Mutational analysis of a minibinder against a Pasteurellaceae tetratricopeptide repeat protein

The binder covers a largely helical surface near the C-terminus of the target, a tetratricopeptide repeat protein from Pasteurellaceae. This surface combines hydrophobic, acidic and basic side chains, and the 70-residue minibinder meets it with two helices. All structures and binding effects described here are computed, and none has been measured.

Target sequence: MLELLFLLLPIAAAYGWYMGHRSAKKDQDDISNKLSRDYVAGVNFLLSNQTDKAVDLFLDMLQKQEVENEIESNSQFEAELTLGNLFRSRGEVDRALRIHQALDRSPHYSFEQKLLAKQQLAKDFMTIGFYDRAENLYIMLVDEPDFAENALQQLLVIYQKRKNGRMQLI

Starting binder: DEEKERRRRRIIKILKKVKKLLRSGSASRSIRSIAKEVIEVAEDIAEDDDDDDEMKELIKELKKELKKKK

Here is the predicted structure of the unmutated complex.
């Protein structure tokens, strides 16, 4: 009798822990999957050249999160970053700058996320020809190994634009 | 004149960062190729200046670092 009881207790504890863990993970995964599906739908609109639908979807996602008072997540950061990139590609660089600057200044995002925002902000400045501001950001990004290659390439582009402009005047 | 000196200081800063990146051992083939282009830019600037020992020294150090990996 006691031997069967000792065998059942570990099994019951493991089953209860597994079911409790699975239930909590399932609820977390359902919320994360919903946000991920909306993000993927937005990306699919971009791949189908339906940029206006993608913008509308990302704006709706951000408004819905704000109303529901959703917790900050990687999906929220990715949606905002992508929205800024879409505004830049549509020629609305002023809106892109505001979004990317807000991401960089946010207290809620990680250092690595802020580096991504800085990289996009530098691209925004490149697009409108603010090469001095872009250069300052890329010089900072060179210190980070994951960002150094792109930063150095863009710094070379800036220097070539300045060199070619001088030669054209002569 | 102030603009030229500011640009020279920025290039020296970039050369120092490239040297650190090459010494870290994580430099990719693409980074090594970009470093060669940065050196070419710095050499052009150093040729226009009569006496820029700091930039010339950094250029020599960077060329040495590029030769260490085959």
């Amino acid at each position: 009798m006691l031997e069967l009881l000792f065998l059942l207790l570990p099994i019951a504890a493991a089953y209860g822990w597994y079911m409790g863990h699975r239930s909590a993970k399932k609820d977390q995964d359902d919320i994360s999957n919903k946000l991920s599906r909306d993000y993927v739908a937005g990306v699919n609109f971009l791949l189908s050249n339906q940029t206006d639908k993608a913008v509308d979807l990302f704006l709706d996602m951000l408004q819905k999160q704000e109303v529901e008072n959703e917790i900050e997540s990687n999906s929220q950061f990715e949606a905002e970053l992508t929205l800024g990139n879409l505004f830049r590609s549509r020629g609305e660089v002023d809106r892109a700058l505001r979004i990317h600057q807000a991401l960089d200044r946010s207290p809620h995002y990680s250092f690595e996320q802020k580096l991504l925002a800085k990289q996009q902000l530098a691209k925004d400045f490149m697009t409108i020809g603010f090469y001095d501001r872009a250069e300052n950001l890329y010089i900072m990004l060179v210190d980070e190994p994951d960002f150094a290659e792109n930063a150095l390439q863009q710094l070379l582009v800036i220097y070539q634009k300045r060199k070619n402009g001088r030669m054209q005047l002569i | 004149d102030e603009e030229k000196e500011r640009r020279r200081r920025r290039i020296i800063k970039i050369l120092k960062k490239v040297k650190k990146l090459l010494r870290s051992g994580s430099a990719s083939r693409s980074i090594r190729s970009i470093a060669k282009e940065v050196i070419e830019v710095a050499e052009d600037i150093a040729e226009d200046d009569d006496d820029d020992d700091e930039m010339k020294e950094l250029i020599k150090e960077l060329k040495k670092e590029l030769k260490k990996k085959k």

Each step mutates the template, meaning the best design so far. Residues numbered above 100 belong to the target, and all others to the binder.

Step 1. V18G removes a helix 1 side chain that rests on target L152. It yields a binder predicted to grip less firmly than the template, and is dropped. No reliable pose emerges. Glycine probably costs both hydrophobic contact and helix stability.

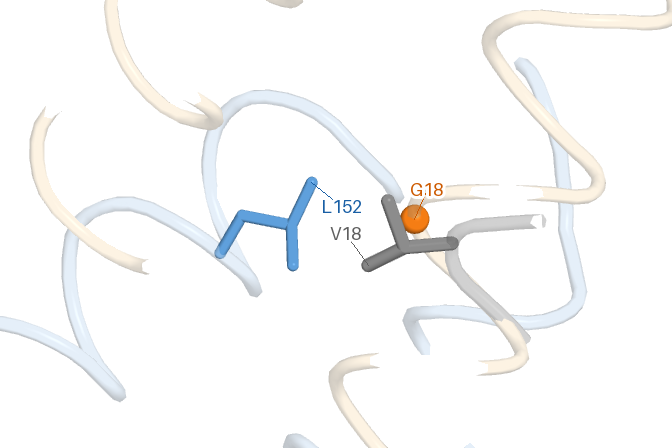
V18G beside target L152, with the old side chain in gray, the new residue in orange and the target in blue. Throughout, dashed lines are the polar contacts of just the one model drawn; the text follows the consensus of the predictions, so the two can differ.

Step 2. E37D shortens a helix 2 residue lying against target L156. Predicted binding is indistinguishable from that of the template, which is retained. D37 still reaches L156, suggesting that either acid serves here.

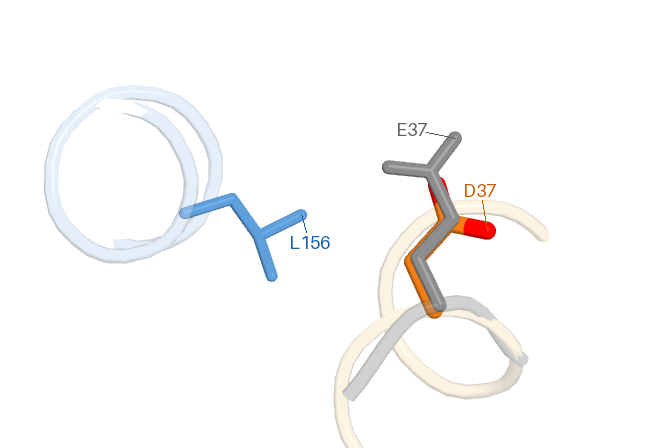
E37D beside target L156.

Step 3. I31Q replaces a helix 2 isoleucine that contacts target E149. This binder is expected to bind less avidly than the template and is discarded. Its placement is uncertain, but a polar amide may be a poor substitute for nonpolar bulk here.

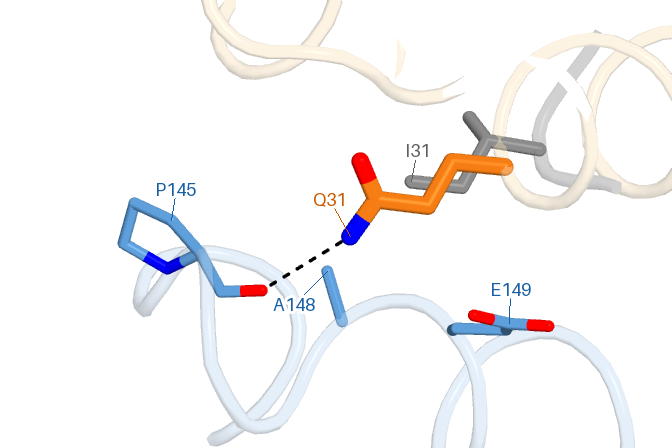
I31Q with target P145, A148 and E149.

Step 4. I11L/K13A/K17W/L21F alters helix 1. I11 has no steady contact, K13 grazes target I139, K17 lies across I139 and V142 while pairing with D143, and L21 meets A148. Per the model, the set probably impairs recognition, so the template stands. With no dependable pose, the loss cannot be traced to any one mutation.

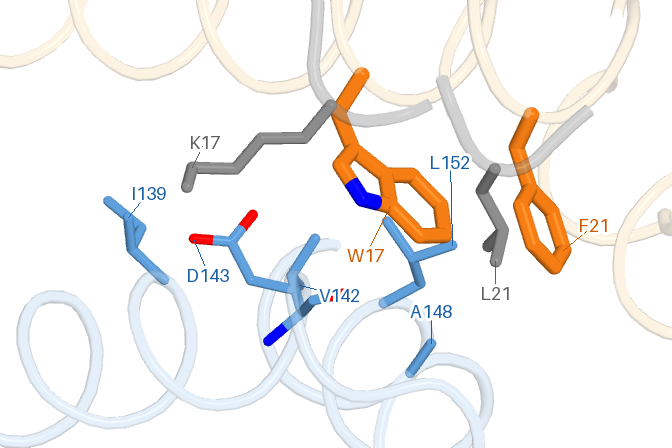
K17W and L21F with target I139, V142, D143, A148 and L152.

Step 5. I11V trims a helix 1 residue with no lasting target contact. The resulting binder is predicted to grip more firmly and becomes the template. V11 also lacks a steady partner, so the contacts leave the gain unexplained.

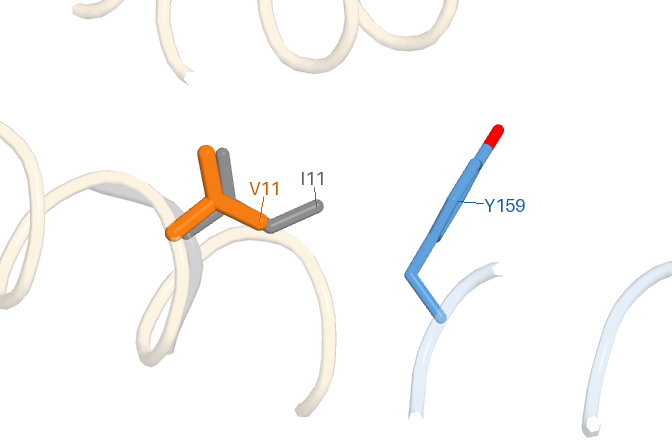
I11V near target Y159.

Step 6. K13F replaces a helix 1 lysine that now leans on target I139. The variant is modelled as a looser binder than the template and is set aside. F13 keeps that contact, and binder R7 and V11 reach Y159, but I14 leaves I139 and I34 leaves E149. The ring may force a less favorable seating.

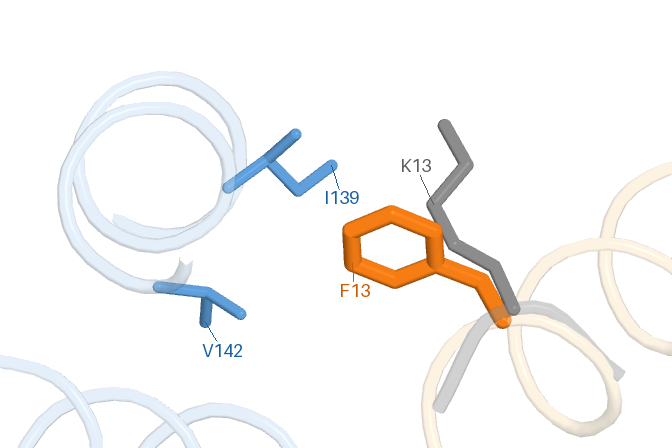
K13F with target I139 and V142, the old binder overlaid on the new pose.

Step 7. V41E puts a charge in helix 2 where valine contacts target L156 and Y159. The binder is expected to bind less avidly, and the template is unchanged. No trustworthy pose is found. In this background, a carboxylate may fit poorly against those hydrophobic side chains.

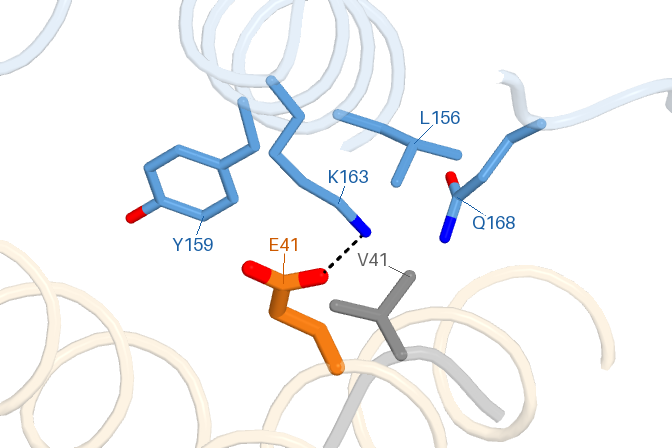
V41E with target L156, Y159 and K163.

Step 8. S30N changes a helix 2 serine resting against target E149. Per the model, recognition is probably unaffected, and the mutation is not adopted. N30 keeps the contact and hydrogen-bonds to E149, which apparently adds little.

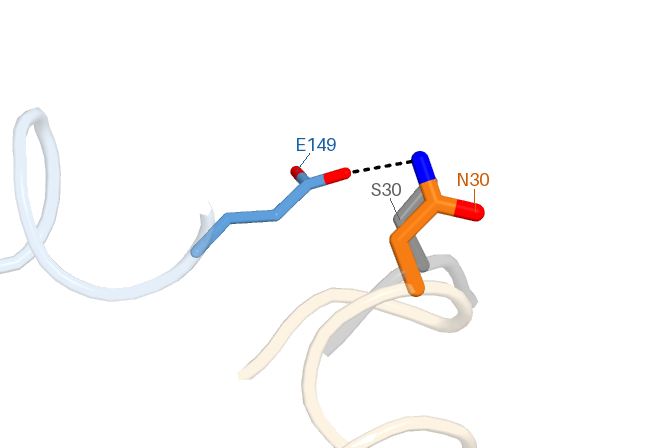
S30N beside target E149.

Step 9. R10L/K17N/V18A/V41E spans both helices. R10 pairs with target E135 but sits near the like-charged R162, and K17 contacts I139 and V142 and pairs with D143. V18 touches L152, and V41 touches L156 and Y159. The combination yields a binder predicted to grip more firmly, which becomes the template.

The pose shifts. L10 nestles among target E135, L155, I158 and Y159, N17 retains only V142, and A18 just brushes L152. E41 lies on Y159 and forms a salt bridge with K163, while binder R6 gains one with D132. Added hydrophobic burial and better charge pairing plausibly contribute, though no mutation can be credited alone. Given step 7, the effect of V41E may depend on its surroundings.

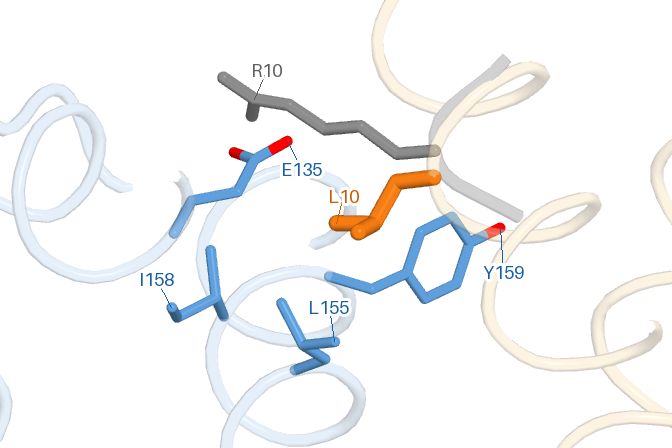
R10L with target E135, L155, I158 and Y159, the old binder overlaid on the new pose.

Step 10. L21Y/S30N changes the leucine against target A148 and the serine now hydrogen-bonded to E149. The variant is predicted to bind more tightly than the template, and both mutations are carried forward. Y21 covers P145 and A148 and hydrogen-bonds to the V142 backbone, while N30 bonds to and rests on E149. S30N was neutral on an earlier template, which points to the tyrosine's ring and hydroxyl, although L21Y is not tested alone.

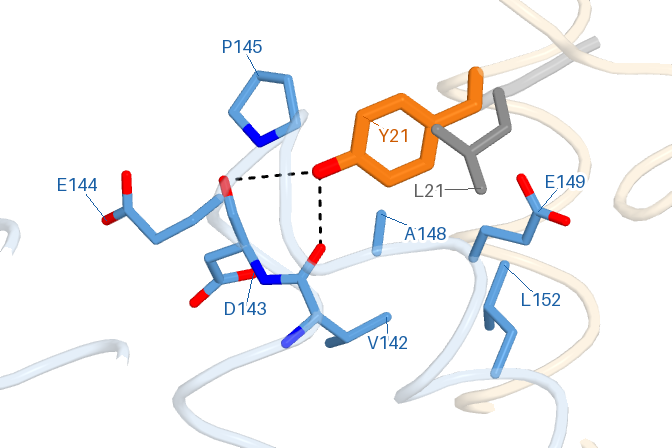
L21Y with target V142, P145, A148 and their neighbors.

Step 11. D1L replaces the binder's N-terminal residue, which only skims target R166. This binder is expected to bind less avidly than the template and is rejected. L1 finds no steady partner. A weak attraction to R166 may be lost, but the contacts explain little.

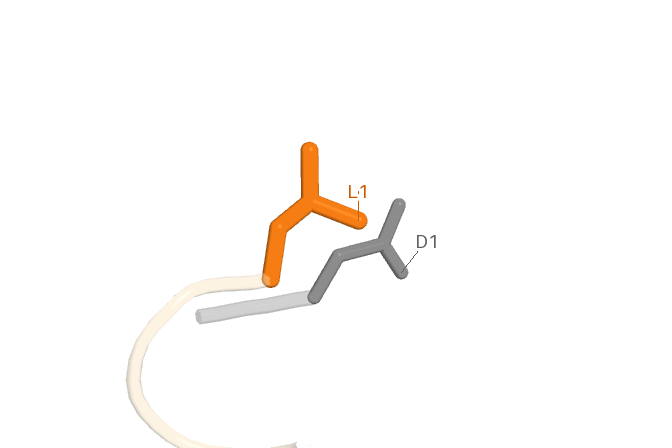
D1L, with no target residue close enough to be drawn.

Step 12. R7D reverses the charge of a helix 1 residue that contacts target Y159, R162 and K163 and lies near R166. Per the model, it probably enhances recognition, and the variant becomes the template. D7 stays on Y159 and forms salt bridges with R162 and R166, while binder E41 gains a hydrogen bond to Q160. Removing a positive charge from this basic patch is the likely benefit.

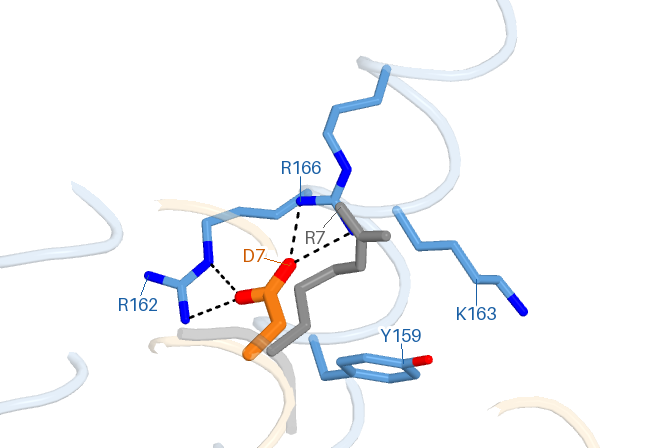
R7D with target Y159, R162, K163 and R166.

Step 13. R6S/A18P changes two helix 1 residues: R6 pairs with target D132 and lies against R162, and A18 brushes L152. The resulting binder is predicted to grip far less firmly and is dropped. S6 has no stable contact. P18 reaches L152, but binder D7 loses R162, I14 loses L156 and E41 loses Q160. Both the missing D132 salt bridge and distortion of the helix by proline could contribute.

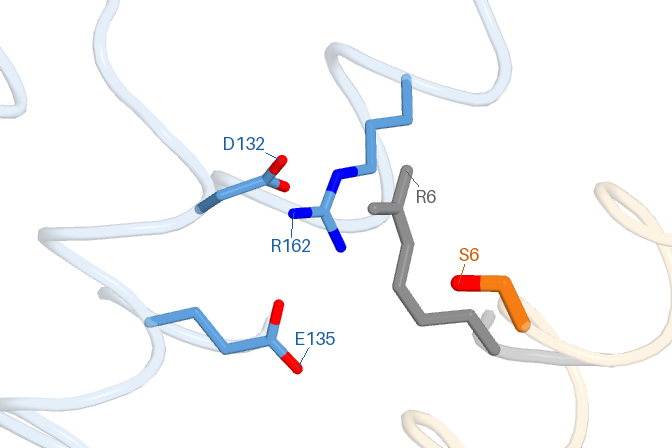
R6S with target D132, E135 and R162.

Step 14. R6V/D7W/I34D/I45E replaces R6, the partner of target D132, and D7, the partner of R162 and R166. In helix 2, it replaces I34, against L152 and Q153, and I45, against Y159. The variant is modelled as a much looser binder, and the template stays. It cannot be placed with confidence. Losing salt bridges while putting charges on hydrophobic surface is a plausible cause, but the effects cannot be separated.

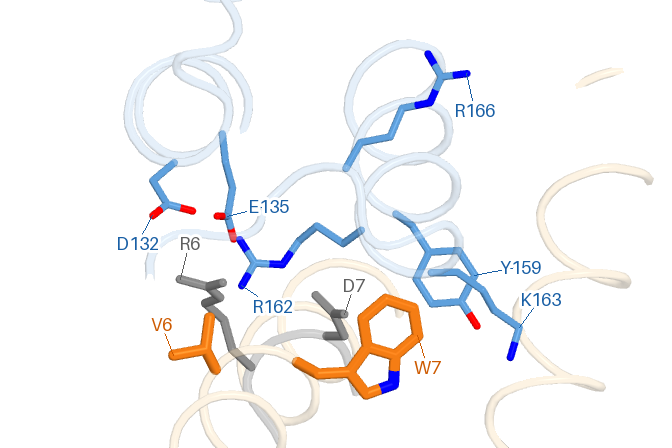
D7W and R6V with target D132, E135, Y159, R162, K163 and R166.

Step 15. D7G removes the side chain that touches target Y159 and pairs with R162 and R166. This binder is expected to bind about as avidly as the template, which is kept. G7 only grazes Y159 and forms no salt bridge, suggesting that step 12 owed more to losing arginine than to gaining aspartate.

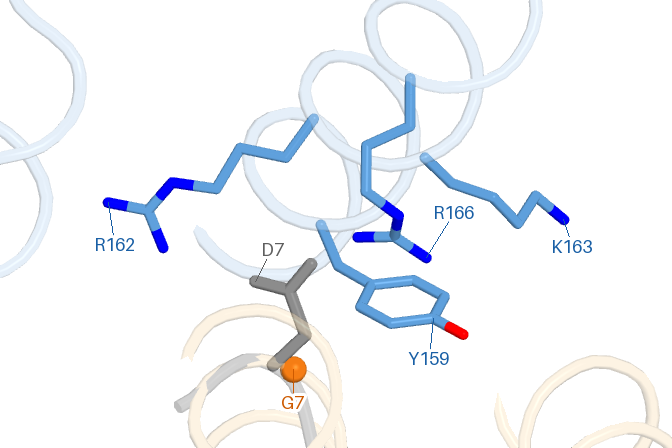
D7G with target Y159, R162, K163 and R166.

Step 16. E3Q/L10A/K20R/N30A alters E3 and K20, which skim target R166 and D143 respectively, L10, which contacts E135, L155 and Y159, and N30, which bonds to E149. Per the model, the set probably impairs recognition, and it is discarded. Q3 rests on R166 and R20 pairs with D143, but A10 retains only a faint touch on E135, and A30 loses the hydrogen bond. The D7–R162 and E41–Q160 interactions also disappear. Lost leucine burial is a plausible cause, though it is not isolated.

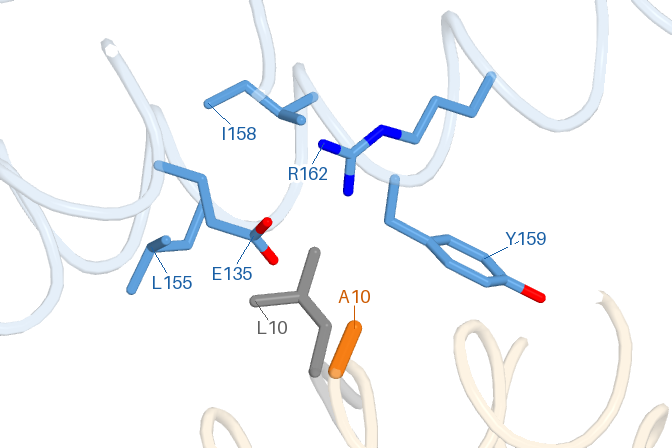
L10A with target E135, L155, I158, Y159 and R162.

Step 17. R6Y replaces the arginine that pairs with target D132 and lies against R162. It yields a binder predicted to grip less firmly, so the template is retained. Y6 contacts R162 and hydrogen-bonds to E135 but leaves D132 unpaired. The salt bridge appears to be worth more than the new bond, despite the nearby like charge.

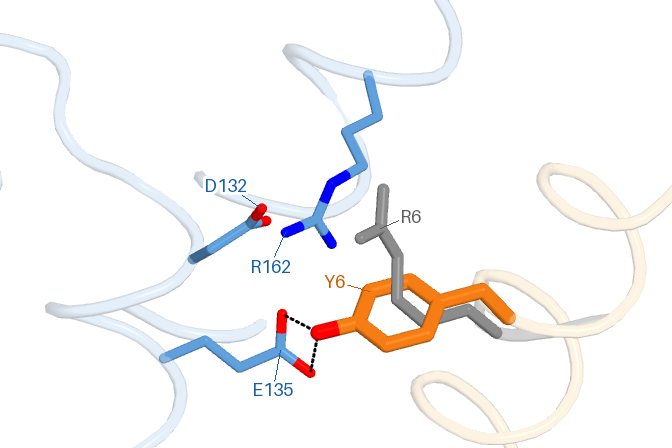
R6Y with target D132, E135 and R162.

The best design overall comes from step 12 and carries R7D/R10L/I11V/K17N/V18A/L21Y/S30N/V41E. It is predicted to bind far better than the starting design, with a confidently modelled interface.

Final binder: DEEKERDRRLVIKILKNAKKYLRSGSASRNIRSIAKEVIEEAEDIAEDDDDDDEMKELIKELKKELKKKK

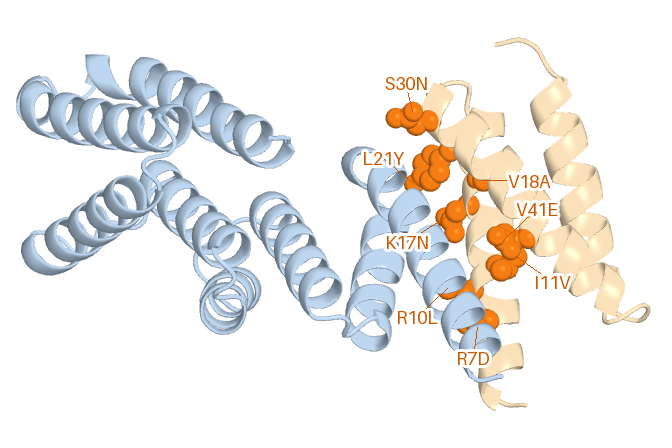
The final complex, with the target in pale blue, the binder in pale orange and side chains that differ from the start as orange spheres.

The predictions favor a binder that covers target L152, L155, L156 and Y159 with aliphatic side chains, here L10, V11, I14, I34, V38 and I45. At one edge, they favor tyrosine at binder position 21, over target P145 and A148, and isoleucine at 31. Serine or asparagine at 30 can serve E149. At the other edge, they favor arginine at 6 for target D132 and a residue without positive charge at 7, facing R162 and R166. Glutamate at 41 suits target Q160 and K163 in the shifted pose, but is disfavored as a lone change in the earlier one.

The predictions argue against glycine at binder position 18, phenylalanine at 13, glutamine at 31 and leucine at 1. Less certainly, because these mutations are tested only in combination, they also disfavor proline at 18, alanine at 10 and acids at 34 and 45.